Substitutions in a minibinder against the Exiguobacterium group-specific protein

The binder covered a patch of the Exiguobacterium group-specific protein where a strand lies between a phenylalanine-bearing loop and a polar helix. All structures and outcomes described here were predicted by computation, and none was measured.

Target sequence: MKLYIASRFDHTLTVRWLRDELRLRGHDLTYDWTMNDRAEDPEALRNIGLSEFEAVQQADAFVLVLPAGKSSHVELGVALATNRPIYLCMPDATYFTGPLASTFYHIGRTTPCFGTKEEWLTQIIADRSPEEQLTS

Starting binder, 83 residues: SIKRFKKLILGKEPAAAYVKIQKEMKKIAKDPKEMKELRKMLKDAVKHGKGLTASQLSMSKHMVRELAKESPAMKKLYKELFS

Predicted structure:
């Protein structure tokens, strides 16, 4: 399957880890924003925005690593509008039911994933590819 | 309540059902008969891979961990199965 993983820049290493683990299991990303060069001009910004907007819509599932930035929440809106399965990855319920939570986390085909990044990956694989949940 | 809990965690919209799942687990925590059934179900899933998917087990683990903060029965269960 192909996924889109959204988050803030300070989650780059976590997003790359998820990407690499998914690739080892025969999956991929629709777009890997962690490999983008820094964009400063309007044409580069437009090209990145078009790529990300399209990649969310083409994904089999949307993954949001919380806490996340404003652009990631725009992408969440695209995933909701296109009825994508959504996985919210977070360490605990603080970002899901607290003052930092968005009302949009509680609608759509959304699954909250709590714990470590390994636990998030296990839950995503179990939901999307149940035959793979027994791999080491 | 355990039957309702199982139905809720099988749904396609777990985020929308989160509060209902939490409420059902709170009811289970107050009923020793349902606690016994919950323990059996979770033990089977953890030890033998029976009755729950990994996703359902992950949600169940989360709920037990959260309730362990206020329920001695859930704290004991968490320590037995998930620590």
């Amino acid at each position: 399957m192909k996924l889109y993983i959204a988050s803030r820049f300070d989650h780059t290493l976590t997003v790359r880890w998820l990407r690499d683990e998914l690739r080892l299991r025969g999956h991929d990303l629709t777009y890997d924003w962690t490999m983008n060069d820094r964009a400063e001009d309007p044409e580069a910004l437009r090209n990145i925005g078009l790529s990300e907007f399209e990649a969310v819509q083409q994904a089999d599932a949307f993954v949001l690593v919380l806490p996340a930035g404003k652009s990631s929440h725009v992408e969440l809106g695209v995933a909701l509008a296109t009825n994508r399965p959504i996985y919210l990855c977070m360490p605990d319920a603080t970002y899901f039911t607290g003052p930092l939570a968005s009302t949009f986390y509680h609608i759509g085909r959304t699954t909250p994933c709590f714990g470590t990044k390994e636990e998030w990956l296990t839950q995503i694989i179990a939901d999307r590819s149940p035959e793979e949940q027994l791999t080491s | 309540s355990i039957k309702r809990f199982k139905k809720l965690i099988l749904g396609k919209e777990p985020a929308a059902a989160y509060v209902k799942i939490q409420k059902e687990m709170k009811k289970i925590a107050k009923d020793p008969k349902e606690m016994k059934e919950l323990r059996k179900m979770l033990k089977d899933a953890v030890k033998h891979g029976k009755g729950l998917t990994a996703s359902q087990l992950s949600m169940s683990k989360h709920m037990v961990r959260e309730l362990a903060k206020e329920s001695p029965a859930m704290k004991k269960l968490y320590k037995e199965l998930f620590s």

At the start, Ala15 and Tyr18 in the binder's helix 2 rested on the target's Phe96. From helix 4, Ser58, Lys61 and His62 met the target's Gln123, Glu119 and Phe114, respectively. Each mutant was built on and compared with the reference, the best design up to that point.

The A54Q mutant was dropped, as it was predicted to bind worse. Ala54, in binder helix 4, had only grazed the target's Thr122, Ala126 and Gln133. With glutamine there, the binder could not be placed reliably, perhaps because the longer side chain lacked room.

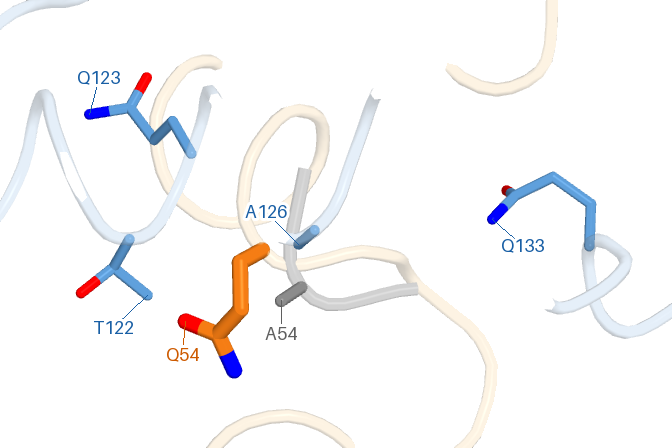
A54Q near target Thr122, Gln123, Ala126 and Gln133, with the old side chain gray, the new one orange and target residues blue, as in all close-ups. Each close-up shows one of several predicted models, with close polar atoms joined by dashes; the discussion ignores those that don't recur across predictions.

Swapping in A15Q/S55T gave a stronger predicted binder, which became the reference. Gln15 lay against the target's Phe96 and Pro112 and, like Ala15, hydrogen-bonded to the Thr110 backbone. In helix 4, Thr55 formed a hydrogen bond with target Gln123, which Ser55 had merely brushed. The pose shifted: binder Glu13 and Pro14 lost their contacts, while His62 reached target Asp92 and Arg65 formed a salt bridge with target Glu119. Neither substitution could be credited separately from this mutant.

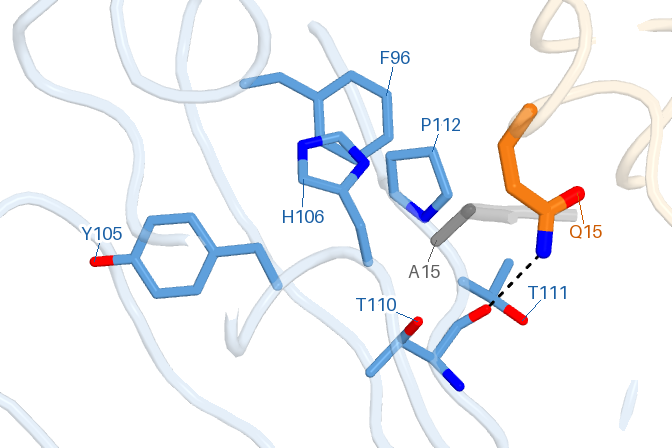
A15Q with target Phe96, Tyr105, His106, Thr110, Thr111 and Pro112.

In the model, K61H was a far worse binder than the reference. Lys61 had formed a salt bridge with the target's Glu119, and the mutant had no dependable pose. Histidine is shorter and mostly uncharged at neutral pH, so it probably could not sustain that pairing.

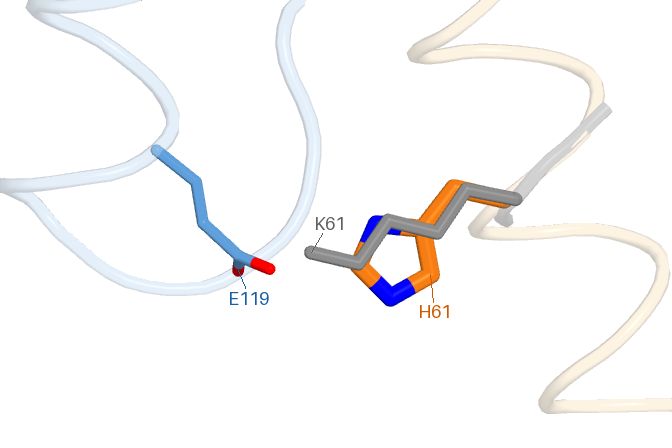
K61H with target Glu119.

When T55S/E66R was introduced, predicted binding was greatly weakened. Thr55 had hydrogen-bonded to the target's Gln123, while Glu66, further along helix 4, had only skimmed target Asp92. Arginine might seem a natural partner for that aspartate, but no trustworthy complex emerged, and the two substitutions could not be judged apart.

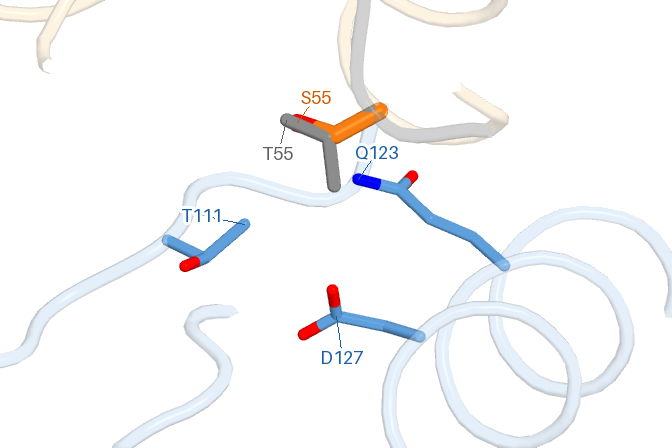
T55S laid onto the earlier design's pose, with target Thr111, Gln123 and Asp127.

The K61R mutant, modelled with the target, seemed a weaker binder. Arginine preserved the positive charge, yet hardly reached the target's Glu119, where lysine had made a salt bridge. The shape of the charged group apparently mattered as well.

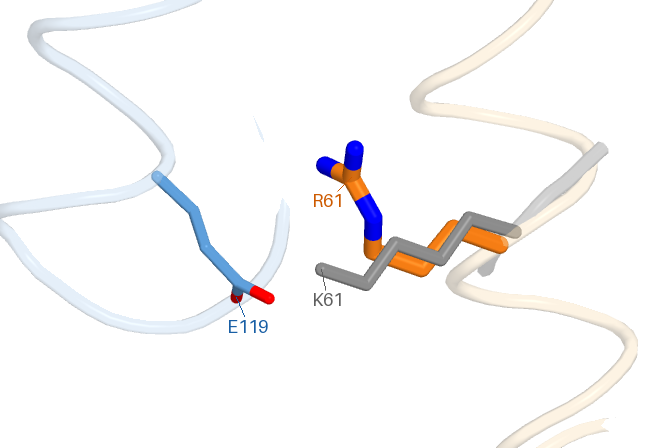
K61R with target Glu119.

Following Y18K, the binder was expected to hold the target far less tightly. Tyr18 had nestled among the target's Ala93, Phe96, Thr97 and Phe114, and with lysine the pose became uncertain. A thin, charged chain was probably a poor replacement for an aromatic ring on this largely nonpolar surface.

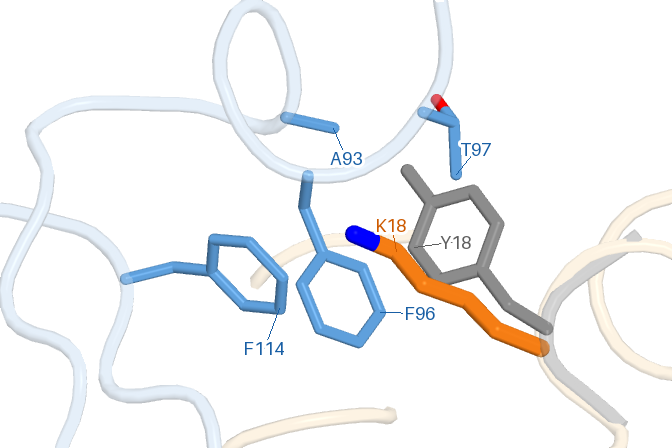
Y18K laid onto the earlier design's pose, with target Ala93, Phe96, Thr97 and Phe114.

Q15M/K61A was discarded, with much poorer predicted binding. Methionine removed the amide of Gln15, which had sat by the target's Phe96, Pro112 and Thr110, and alanine removed the charge that paired with target Glu119. No convincing pose remained, and either change or both could have been responsible.

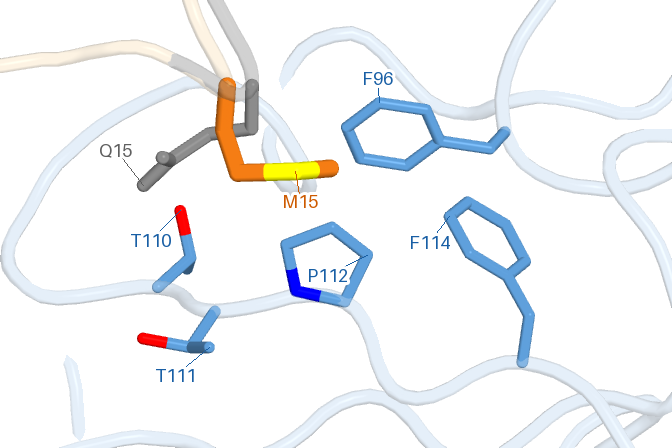
Q15M laid onto the earlier design's pose, with target Phe96, Thr110, Thr111, Pro112 and Phe114.

With G11S swapped in, the binder came out stronger in the prediction, and this mutant became the reference. Position 11 lay in a binder loop ahead of helix 2, and neither glycine nor serine touched the target consistently. The contacts did not explain the gain.

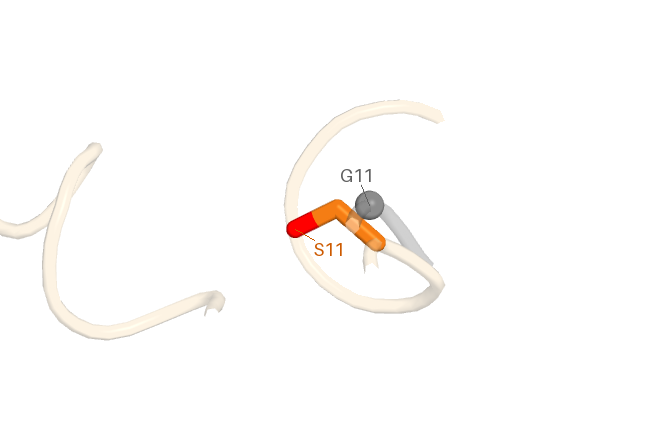
G11S, with no target residue close enough to be drawn.

S58N was computed to be a far better binder than the reference, and replaced it. Ser58 had rested against the target's Gln123 and hydrogen-bonded to it. Asn58 kept those interactions and added a hydrogen bond to the backbone of target Phe114. Its longer amide side chain, which can both donate and accept hydrogen bonds, apparently bridged the target's helix and strand. Binder Ala54 also settled against Gln123, and Lys61 closer against Glu119.

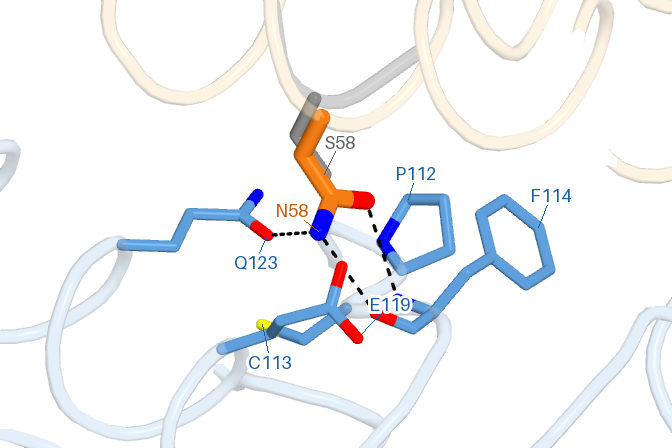
S58N with target Pro112, Cys113, Phe114, Glu119 and Gln123.

Introducing K61L weakened predicted binding. Lys61 had both lain along the target's Glu119 and paired with its charge, whereas leucine made no lasting contact. Together with the histidine and arginine results, this suggested that the site needed lysine's combination of charge, reach and flexibility.

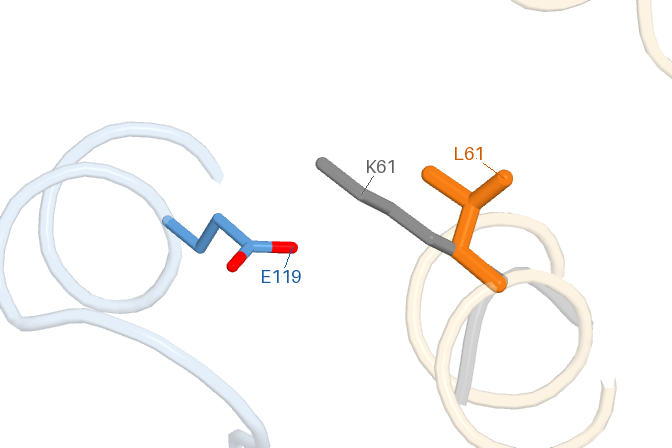
K61L with target Glu119.

Modelled in complex, G51D/L52V appeared to be a weaker binder. Both positions lay in the binder loop leading into helix 4, and neither engaged the target steadily before or after. Losing the backbone freedom of glycine may have strained the loop, but the contacts offered no explanation.

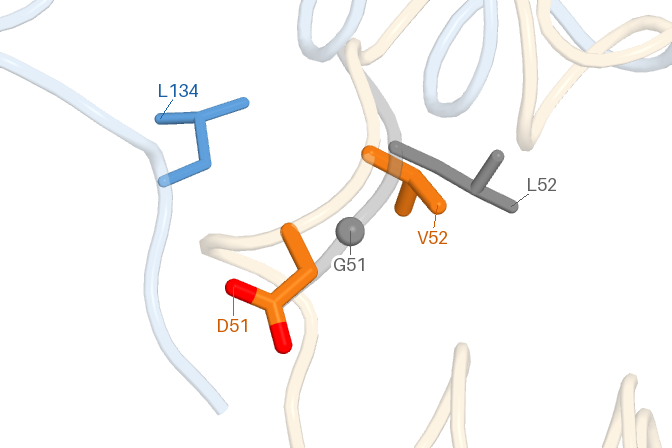
G51D/L52V with target Leu134.

After R65K, the binder was predicted to bind less tightly. Arg65 had made a salt bridge with the target's Glu119, but Lys65 found no stable partner, and binder Lys61 no longer lay snugly against that glutamate. Arginine's longer reach and broad charged group probably suited position 65, although lysine had done better one helical turn earlier.

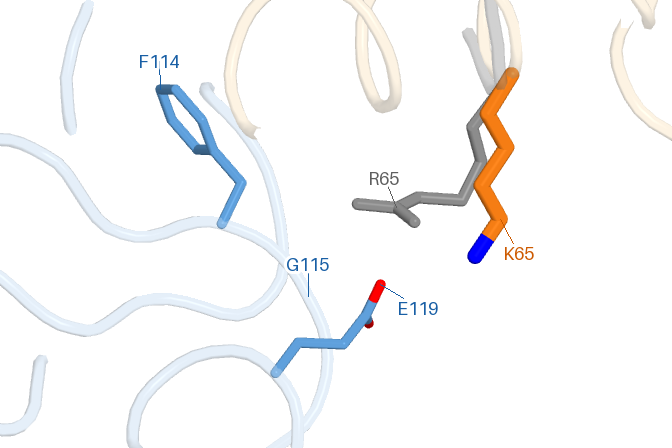
R65K with target Phe114, Gly115 and Glu119.

The Q15V/L52M mutant was set aside as a far worse predicted binder. Val15 still touched the target's Phe96 and Pro112 but lost the hydrogen bond to the Thr110 backbone. Binder Tyr18 also came away from target Ala93, and binder Met59 from target Phe114. Position 52 stayed out of steady contact, so valine, branched and unable to hydrogen-bond through its side chain, was the likelier cause, though it was not tested alone.

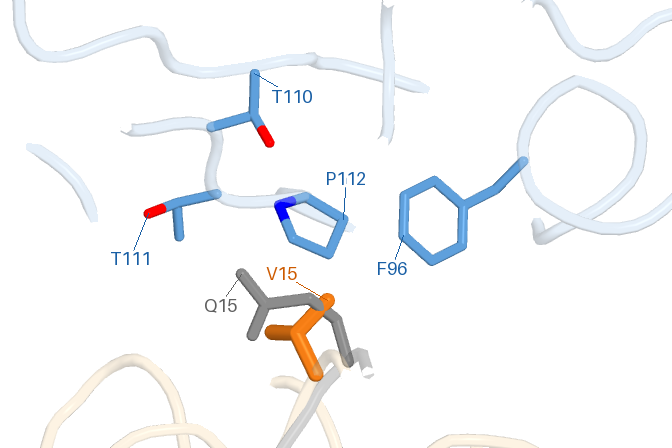
Q15V with target Phe96, Thr110, Thr111 and Pro112.

Swapping in R65Y left a much weaker binder in the model. The salt bridge to the target's Glu119 disappeared, tyrosine made no persistent contact, and binder Lys61 again sat less closely against the glutamate. Lysine had at least kept the charge at position 65, which may explain its smaller loss.

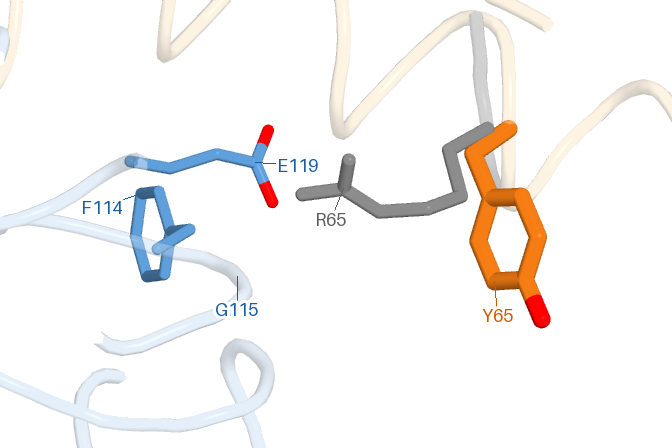
R65Y with target Phe114, Gly115 and Glu119.

T55S on its own was predicted to be a worse binder than the reference. Thr55 had leaned on the target's Thr111 and hydrogen-bonded to Gln123, whereas serine only brushed these residues and Asp127. Both side chains carry a hydroxyl, so threonine's methyl group probably supplied the packing and helped orient the bond. This suggested that S55T had contributed to the earlier gain.

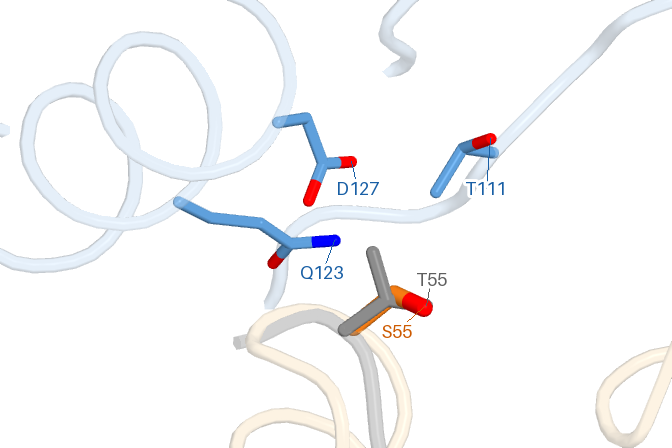
T55S with target Thr111, Gln123 and Asp127.

When L52M was introduced alone, predicted binding was essentially unchanged, and the reference was retained. Neither side chain had a steady hold on the target, and a new contact between binder His62 and target Ala93 brought no evident benefit. The result pointed to Q15V as the main source of the loss in Q15V/L52M.

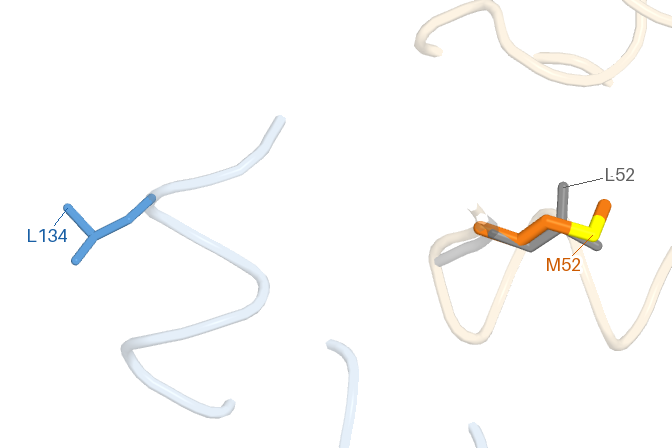
L52M with target Leu134.

The modelled N58K mutant seemed a far weaker binder. Asn58 had linked the target's Phe114 backbone to Gln123, and with lysine no reliable pose was found. Serine had been tolerated and asparagine preferred, so a long, charged side chain probably could not fit this site or reproduce its hydrogen bonds.

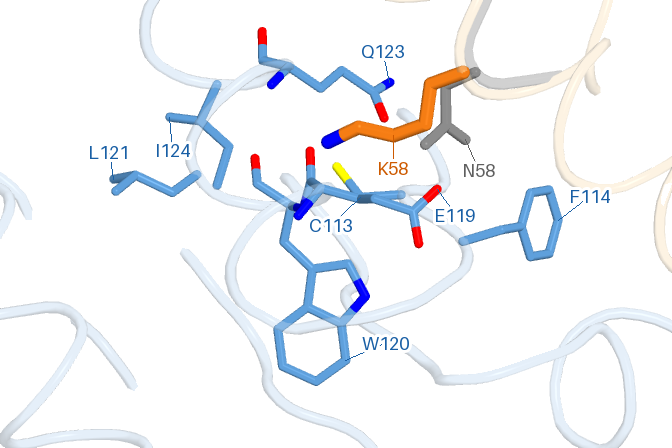
N58K laid onto the earlier design's pose, with target Cys113, Phe114, Glu119, Trp120, Leu121, Gln123 and Ile124.

Following A54M, the binder was expected to bind less tightly. Ala54 had sat against the target's Gln123, and methionine traded that contact for one with Ala126. As with glutamine earlier, a longer side chain may have hindered close approach to the target helix.

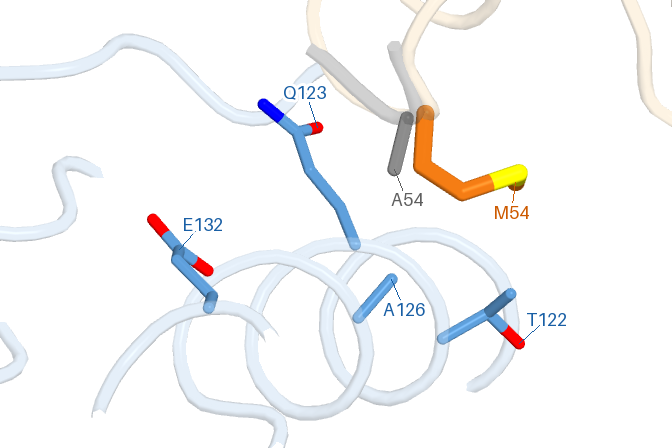
A54M with target Thr122, Gln123, Ala126 and Glu132.

G51I/A54V was dropped, since its predicted binding was far worse. Val54 kept the contact with the target's Gln123 and added Ala126, while position 51 remained without a steady partner, so the contacts did not account for the loss. Both new residues are branched near the backbone and may have distorted the binder's loop or helix, but their effects were not separated.

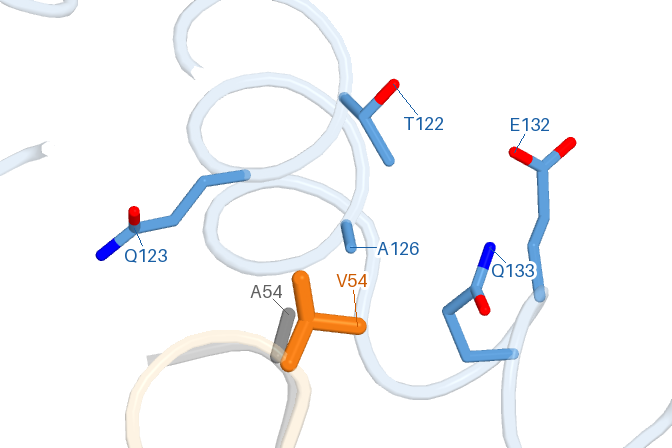
A54V with target Thr122, Gln123, Ala126, Glu132 and Gln133.

The best design overall was the reference established by S58N, carrying G11S/A15Q/S55T/S58N. It was predicted to bind far better than the starting binder, with a confidently modelled interface.

Final binder: SIKRFKKLILSKEPQAAYVKIQKEMKKIAKDPKEMKELRKMLKDAVKHGKGLTATQLNMSKHMVRELAKESPAMKKLYKELFS

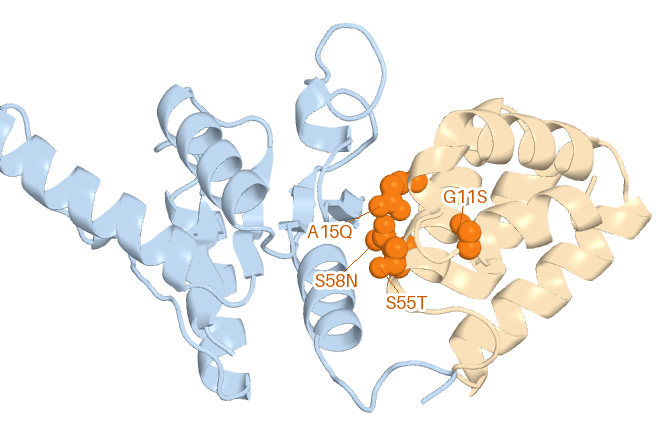
The whole final complex, with the target pale blue, the binder pale orange and the side chains that differ from the start as orange spheres.

For the target's nonpolar patch, the predictions favored an aromatic residue at binder position 18, where tyrosine covered Phe96 and Phe114, with binder Met59 and His62 also resting on Phe114. At position 15 they favored glutamine, which lay against target Phe96 and Pro112 while bonding to the Thr110 backbone, although it was never tested alone.

Around the target's Gln123, they favored compact side chains on the binder: a small alanine at 54, threonine at 55 for both its hydroxyl and methyl, and above all asparagine at 58, which also reached the Phe114 backbone. The target's Glu119 was best met by lysine at 61 and arginine at 65, and the two were not interchangeable. In the binder's loops, Ser11 helped for reasons the contacts did not reveal, and position 52 tolerated methionine.

The predictions argued against lysine at 18 or 58, larger side chains at 54, serine at 55, and uncharged residues at 61 or 65. Replacing Gln15 with a hydrophobic residue or giving up Gly51 also looked unfavorable, though that evidence came only from double mutants.